Designing a minibinder against the transcriptional regulator GltR

How can a small protein hold on to a surface that mixes oily side chains, charged groups and the exposed edge of a β-sheet? It must displace water while giving buried polar groups new partners. That is the problem posed by our target, the HTH-type transcriptional regulator GltR from Lachnospiraceae.

Target sequence: MDKNLLKYLAFVKTVDTGSFTKAADSLNYAQSSISKMIADLEKEWGISLLQRNKKGVCLTSSGKQIQPYVRKIVSDFEEIQQKVNEINGIQSGTVRIGTFSSVAINWLSDVFARFQKDYPGIDYEMLLGDYEEVEKWIDEGRVDCGFLRLPAGGPLM

Starting binder, 64 residues: MRAEDLALEILAAIKEYIKENGEDYDILIDEESPDRIYIYLYDKDGVVFALVVSRSARRRRRRR

Predicted starting complex, target first:
Amino acid sequence: MDKNLLKYLAFVKTVDTGSFTKAADSLNYAQSSISKMIADLEKEWGISLLQRNKKGVCLTSSGKQIQPYVRKIVSDFEEIQQKVNEINGIQSGTVRIGTFSSVAINWLSDVFARFQKDYPGIDYEMLLGDYEEVEKWIDEGRVDCGFLRLPAGGPLM
Amino acid sequence: MRAEDLALEILAAIKEYIKENGEDYDILIDEESPDRIYIYLYDKDGVVFALVVSRSARRRRRRR
Repeated sequence: MDKNLLKYLAFVKTVDTGSFTKAADSLNYAQSSISKMIADLEKEWGISLLQRNKKGVCLTSSGKQIQPYVRKIVSDFEEIQQKVNEINGIQSGTVRIGTFSSVAINWLSDVFARFQKDYPGIDYEMLLGDYEEVEKWIDEGRVDCGFLRLPAGGPLM
Repeated sequence: MRAEDLALEILAAIKEYIKENGEDYDILIDEESPDRIYIYLYDKDGVVFALVVSRSARRRRRRR
């Protein structure tokens, strides 16, 4: 299991960078090691995942079909480390915030200045949209939180 | 970072900003949903807006 996970990481990083060399640099491996990990994965599965050309590396037809599944595995693995960091009290990452109003920007400027003093390892990103867009982004996981304007009648009970 | 922690930190910063600028808002927190936390801000004229924070639904089923 652990051996295949590194191969999955190598595959995804090579796709994202378009280069065995850049993927190797990112993962702190030799380029030949990255190339071999992917070749071993291709042999194990009996399919070709990547093809090399003069400009770099791209997906084959089979690679395009399998990539979403491999990306999900890699994503879930990375979430383990994030959870471990939370348990140990180490805060890092990006907080994505959706907002519907440019008026909230004045608040958010001060909020994030204070927030970054307390959590210097955390960056933030703001996306401006209407309330339907912000709610959609929350549902899709595009943002971690969002500001909504309440519909008429509201949820006040 | 956990959604509850994020919500609380943002809320604390908003309260301090409001206090420093002389504005009065009331706050209602709704944590009943397994996948969201709602924070409502009110002024004397009614609800101004809501902050919604996404959370991990399965670990939060015992919340109210």

At the outset, the binder's first helix lies against target W107, V111 and F115, and its third strand pairs with the backbone of target D144, G146 and L148. Each variant is made from the best design so far, called the template. Nothing here is measured: all structures and outcomes are computed predictions.

1. Q: Does V52->Q weaken or strengthen the predicted association? A: It weakens it. The valine, on the pairing strand, rests against target I138 and L148, whereas the glutamine variant cannot be placed reliably. A polar amide probably suits this oily patch poorly.

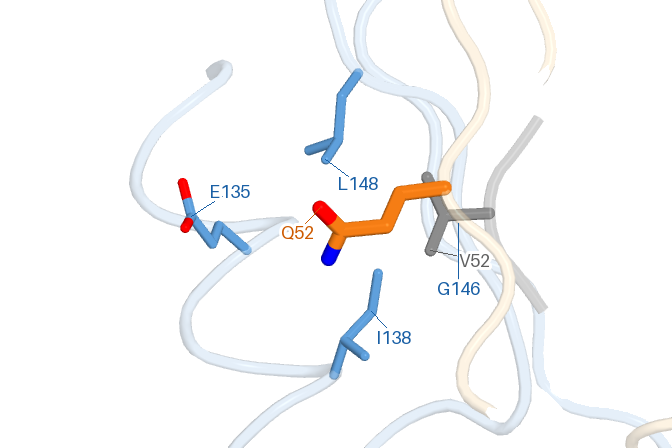
V52->Q beside target E135, I138, G146 and L148, with the old side chain gray, the new one orange and target residues blue. Throughout, dashed lines are the polar contacts of just the one model drawn; the text goes by what most predictions agree on, which may be fewer bonds.

2. Q: Do V52->I and R59->M help, hurt or leave modelled binding unchanged? A: They help, and both enter the template. Isoleucine keeps the contact with target I138 and the backbone hydrogen bond to G146, but loses L148. Neither residue at binder position 59 holds the target steadily. The contacts do not explain the gain.

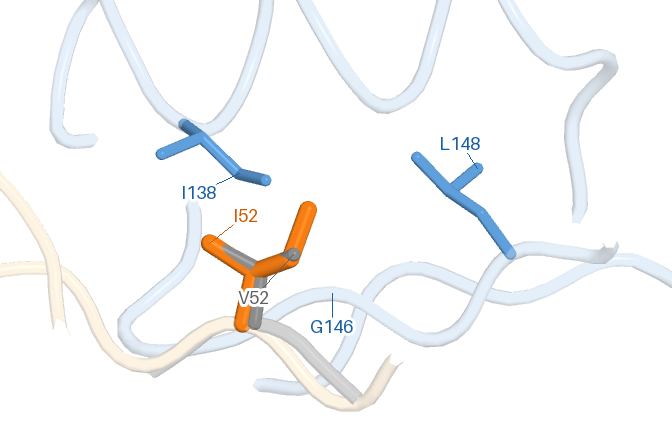
V52->I beside target I138, G146 and L148.

3. Q: Is the variant with I14->M, I52->V and V53->M expected to bind less well than the template? A: Yes, far less well, and its placement becomes uncertain. In the template, I14 sits against target W107 and V111, while V53 only grazes D144 and C145. The starting design docks with valine at 52, so suspicion falls on the long, flexible methionines, though neither is tested alone.

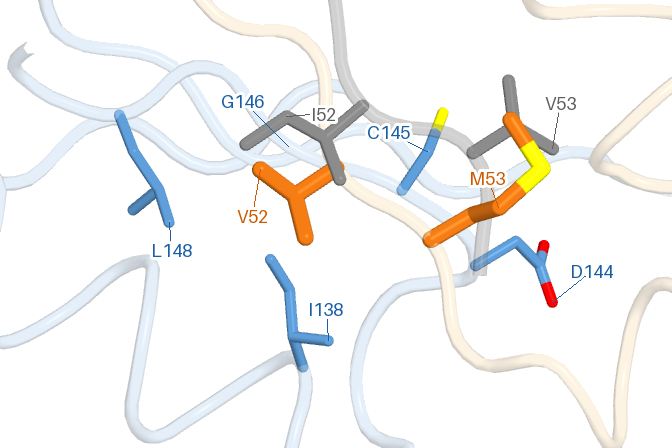
I52->V and V53->M beside target I138, D144, C145, G146 and L148.

4. Q: What is the verdict on E20->Q, N21->S and R60->K: tighter, looser or the same predicted binding? A: Much looser, with no dependable bound arrangement. Binder N21 and R60 have no lasting partners in the template, but E20 forms a salt bridge with target R114. Removing that charge may contribute, although the three effects cannot be separated.

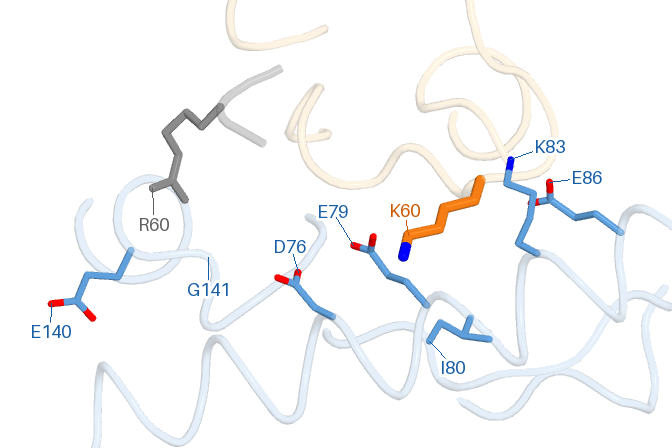
R60->K, laid onto the template's pose, near target D76, E79, K83 and E140.

5. Q: Do L41->M and M59->V weaken or strengthen the computed association? A: They strengthen it, and both are kept. On the second strand, M41 retains leucine's contact with target W107 and also reaches F147. The binder shifts, and V59 in its second helix meets target G93 and I122, where methionine had no stable partner. Either added nonpolar contact could be responsible.

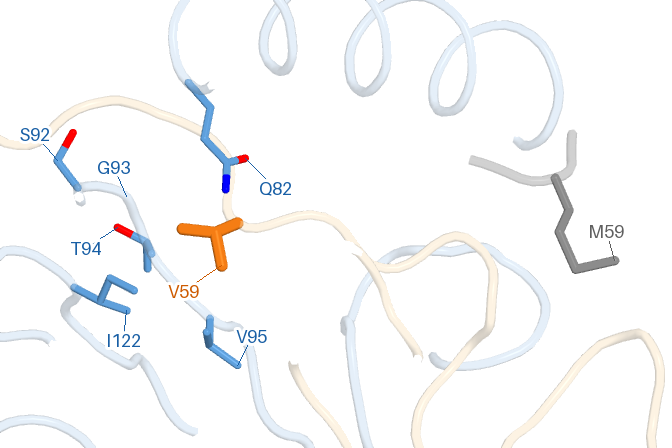
M59->V near target G93 and I122, with the old binder laid onto the new pose.

6. Q: How do L51->F, A57->E and R60->L rate in the prediction: helpful, harmful or neutral? A: Harmful. F51 adds target C145 and G146 to leucine's contact with F147. However, the binder moves, E57 loses alanine's contact with target D144, and L60 gives up arginine's salt bridge to that same aspartate. These losses may outweigh anything the ring offers.

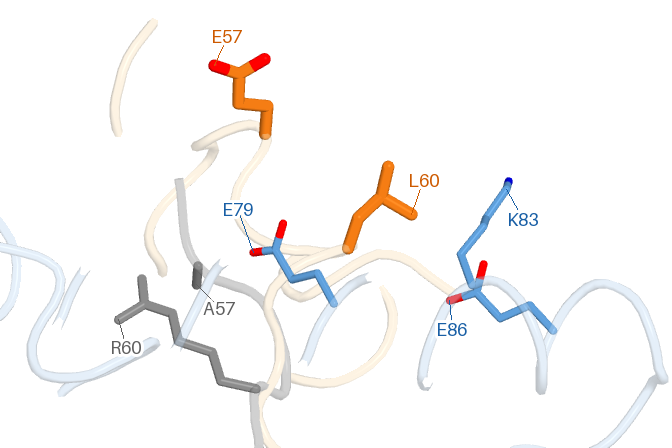
R60->L and A57->E near target E79, K83 and E86, with the old binder laid onto the new pose.

7. Q: With E20->R and V59->M, is the binder predicted to hold less well than the template? A: Yes, far less well. Reversing the charge at position 20 trades a salt bridge with target R114 for one with D110, and M59 loses valine's hold on target G93 and I122. The first helix also sheds contacts with target V111, F112 and F115 as the binder shifts, which a new ion pair may not repay.

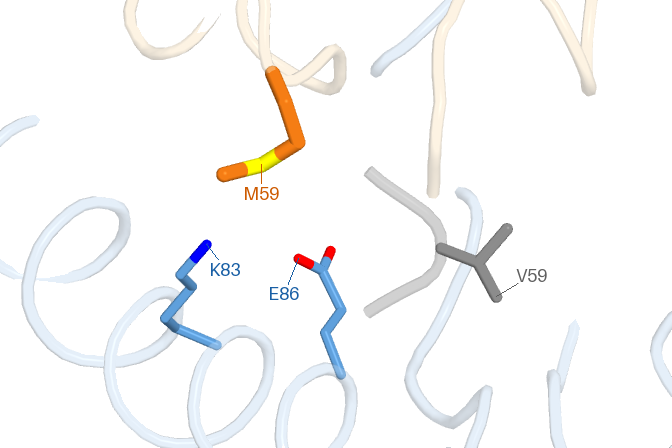
V59->M near target K83 and E86, with the old binder laid onto the new pose.

8. Q: Is modelled binding tighter, looser or the same with E16->W and R63->H? A: About the same, so the template stands. Tryptophan leans on target R114 as glutamate does, and binder position 63 stays unengaged. Notice that the bridge from binder E20 to R114 disappears at little net cost, so it does not seem indispensable.

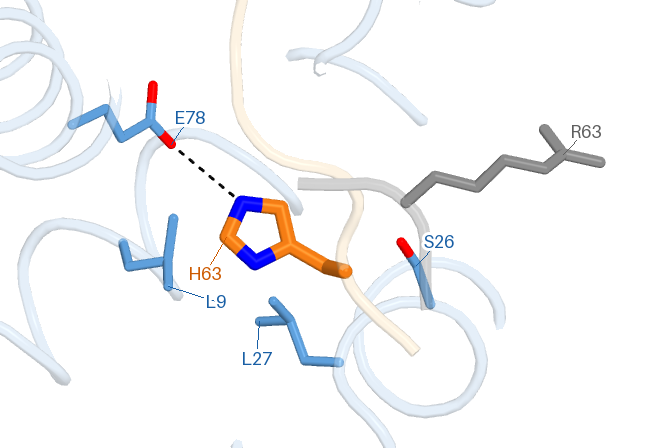
R63->H near target L9, S26, L27 and E78, with the old binder laid onto the new pose.

9. Q: Do L6->V, E16->N and R60->H weaken or strengthen the predicted association? A: They weaken it greatly. Binder L6 nestles against target V95 and F115, but the shorter valine scarcely reaches V95, and N16 lets go of target R114. H60 exchanges a salt bridge for hydrogen bonds to target E78, T94, R96 and D144. These apparently cannot offset the lost packing along the first helix.

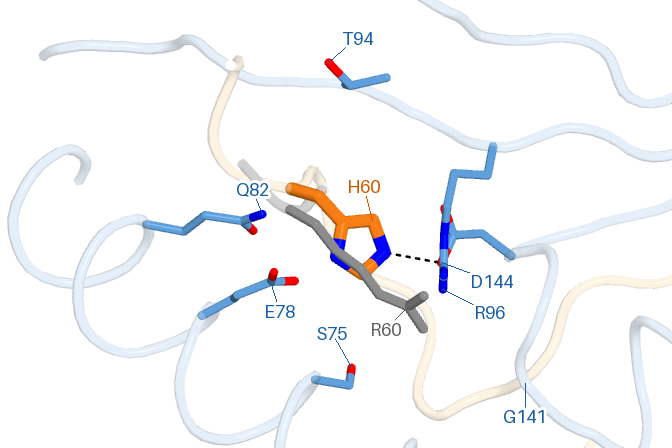
R60->H beside target E78, T94, R96 and D144.

10. Q: Do E16->D and I52->M help, hurt or make no difference to computed binding? A: They hurt. The shorter aspartate only brushes target R114, while methionine keeps target I138 and G146 and adds L148. The cost could lie in reduced reach at 16 or in losing a β-branched, strand-favoring residue at 52.

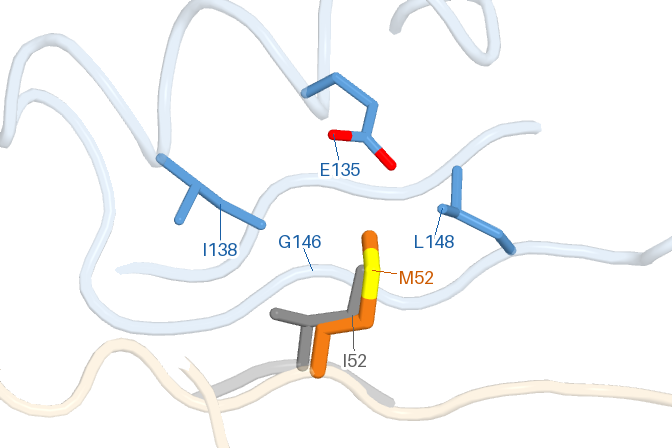
I52->M beside target E135, I138, G146 and L148.

11. Q: Is the Y17->R variant expected to bind less well than the template? A: No, it is predicted to bind better, and becomes the template. Tyrosine lies against target W107, D110, V111 and R114. Arginine gives up V111 but keeps W107 and R114 and forms a salt bridge with D110. Its long stem and charged tip plausibly suit an aromatic ring beside an acid. Binder E16 and R62 also gain bridges, to target R114 and E125 respectively.

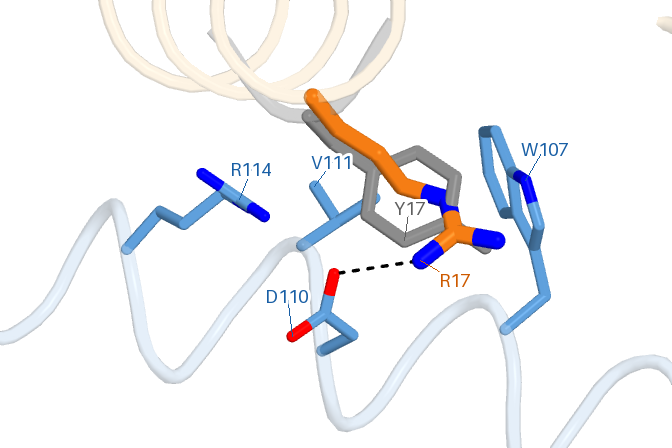
Y17->R beside target W107, D110, V111 and R114.

12. Q: What is the predicted verdict on R17->Y with S54->N: tighter, looser or the same? A: Looser. N54 keeps serine's backbone pairing with target D144 and adds a hydrogen bond to the backbone of I138, but tyrosine forfeits the bridge to target D110. Since the previous variant isolates position 17, the reversal is the likelier cause.

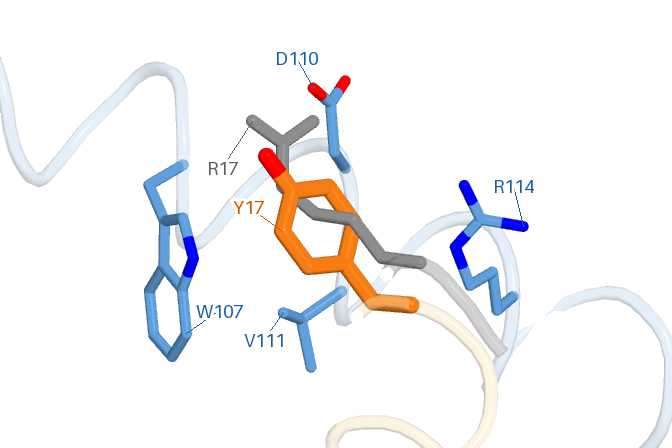
R17->Y beside target W107, D110, V111 and R114.

13. Q: Do M41->L, L51->F and R58->D weaken or strengthen the modelled association? A: They strengthen it, and all three are carried forward. Where L51 meets only target F147, F51 also reaches L108, F112 and C145. L41 touches target W107 and F147, while the template's methionine now touches just W107. D58 abandons arginine's bridges to target D76 and E79, along with its proximity to the positive K72. Better filling of a hydrophobic hollow is a plausible explanation, but F51 also appears in variant 6, so its company matters.

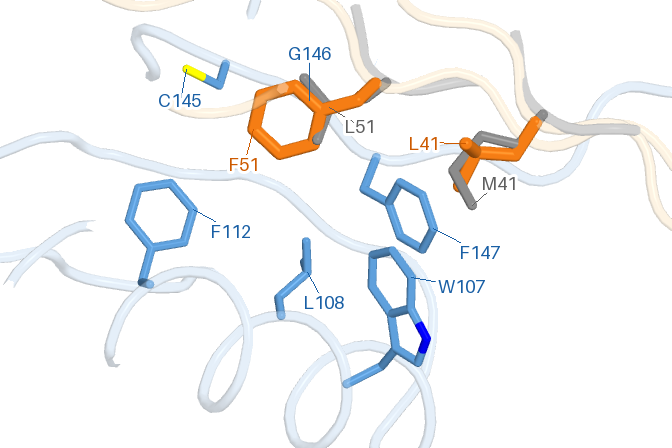
L51->F and M41->L beside target W107, L108, F112, C145 and F147.

14. Q: How does R61->Q rate for predicted binding: helpful, harmful or neutral? A: Roughly neutral, and it is not kept. This second-helix arginine has no regular partner, and glutamine merely skims target Q82, N85, S92 and G93, so little seems to be at stake.

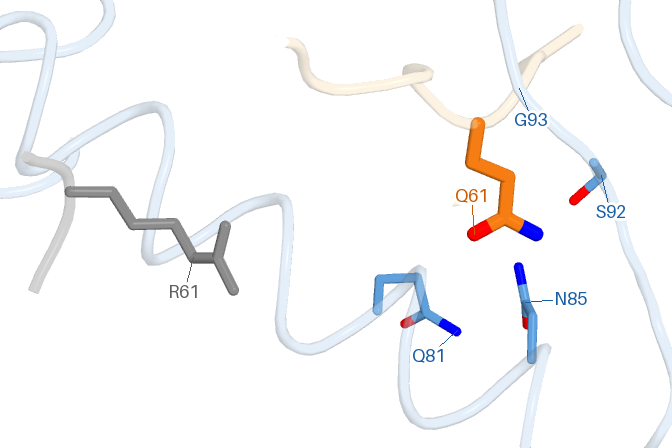
R61->Q near target Q81, N85, S92 and G93, with the old binder laid onto the new pose.

15. Q: Is the variant with E23->M and A50->L computed to bind less well than the template? A: Yes, far less well. In a binder loop, methionine replaces glutamate's hydrogen bond to target W107 with simple packing. L50 keeps alanine's backbone bond to target L148 and contact with L150, and now presses on L148 too. The binder shifts, and its first helix loses contacts with target F112, F115 and Y119. Added bulk or the missing hydrogen bond may unseat it.

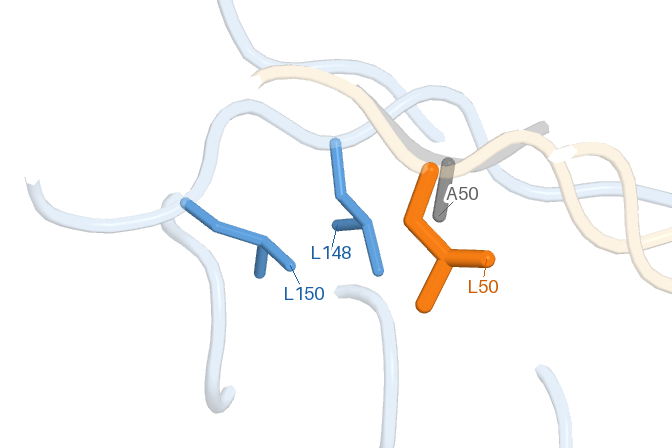
A50->L beside target L148 and L150.

16. Q: Does L41->I give tighter, looser or the same predicted binding? A: Looser. Leucine rests on target W107 and F147, while isoleucine hardly reaches either. The two are isomers, so shape is the likely reason: branching nearer the backbone leaves less bulk beside the rings.

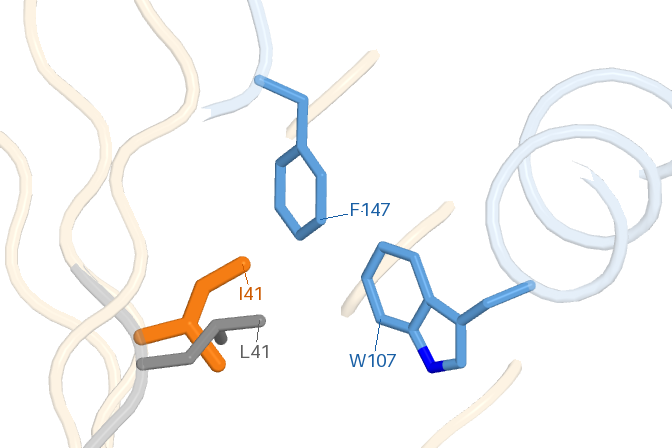
L41->I beside target W107 and F147.

The best design is variant 13, predicted to bind far better than the start and with a confidently modelled interface. Its net replacements are Y17->R, L51->F, V52->I, R58->D and R59->V.

Final sequence: MRAEDLALEILAAIKERIKENGEDYDILIDEESPDRIYIYLYDKDGVVFAFIVSRSADVRRRRR

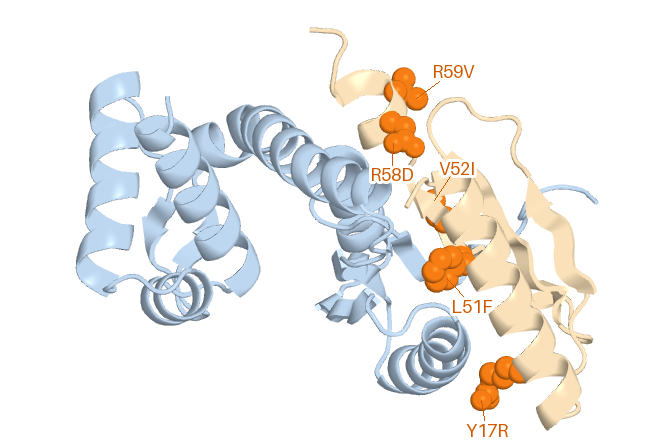
The final complex, with the target pale blue, the binder pale orange and side chains that differ from the start as orange spheres.

So what does this target want? The predictions favor a binder strand that pairs with the target's sheet through positions 48, 50, 52 and 54, carrying a small alanine at 50, phenylalanine at 51 and a β-branched hydrophobic residue at 52. Beside it, binder L6, I10, A13 and I14 cover the target's nonpolar face, and leucine or methionine at 41 reaches target W107. Around this core, they favor complementary polar groups: binder R17 for target D110, E20 for R114, E23 for W107, and R36 for E135 and D139.

On the evidence of single replacements, the predictions argue against glutamine at binder position 52 and isoleucine at 41. More tentatively, because the replacements come in groups, they discourage shortening L6, enlarging A50, removing the acid at 20, or gaining new contacts at the expense of the first helix's packing.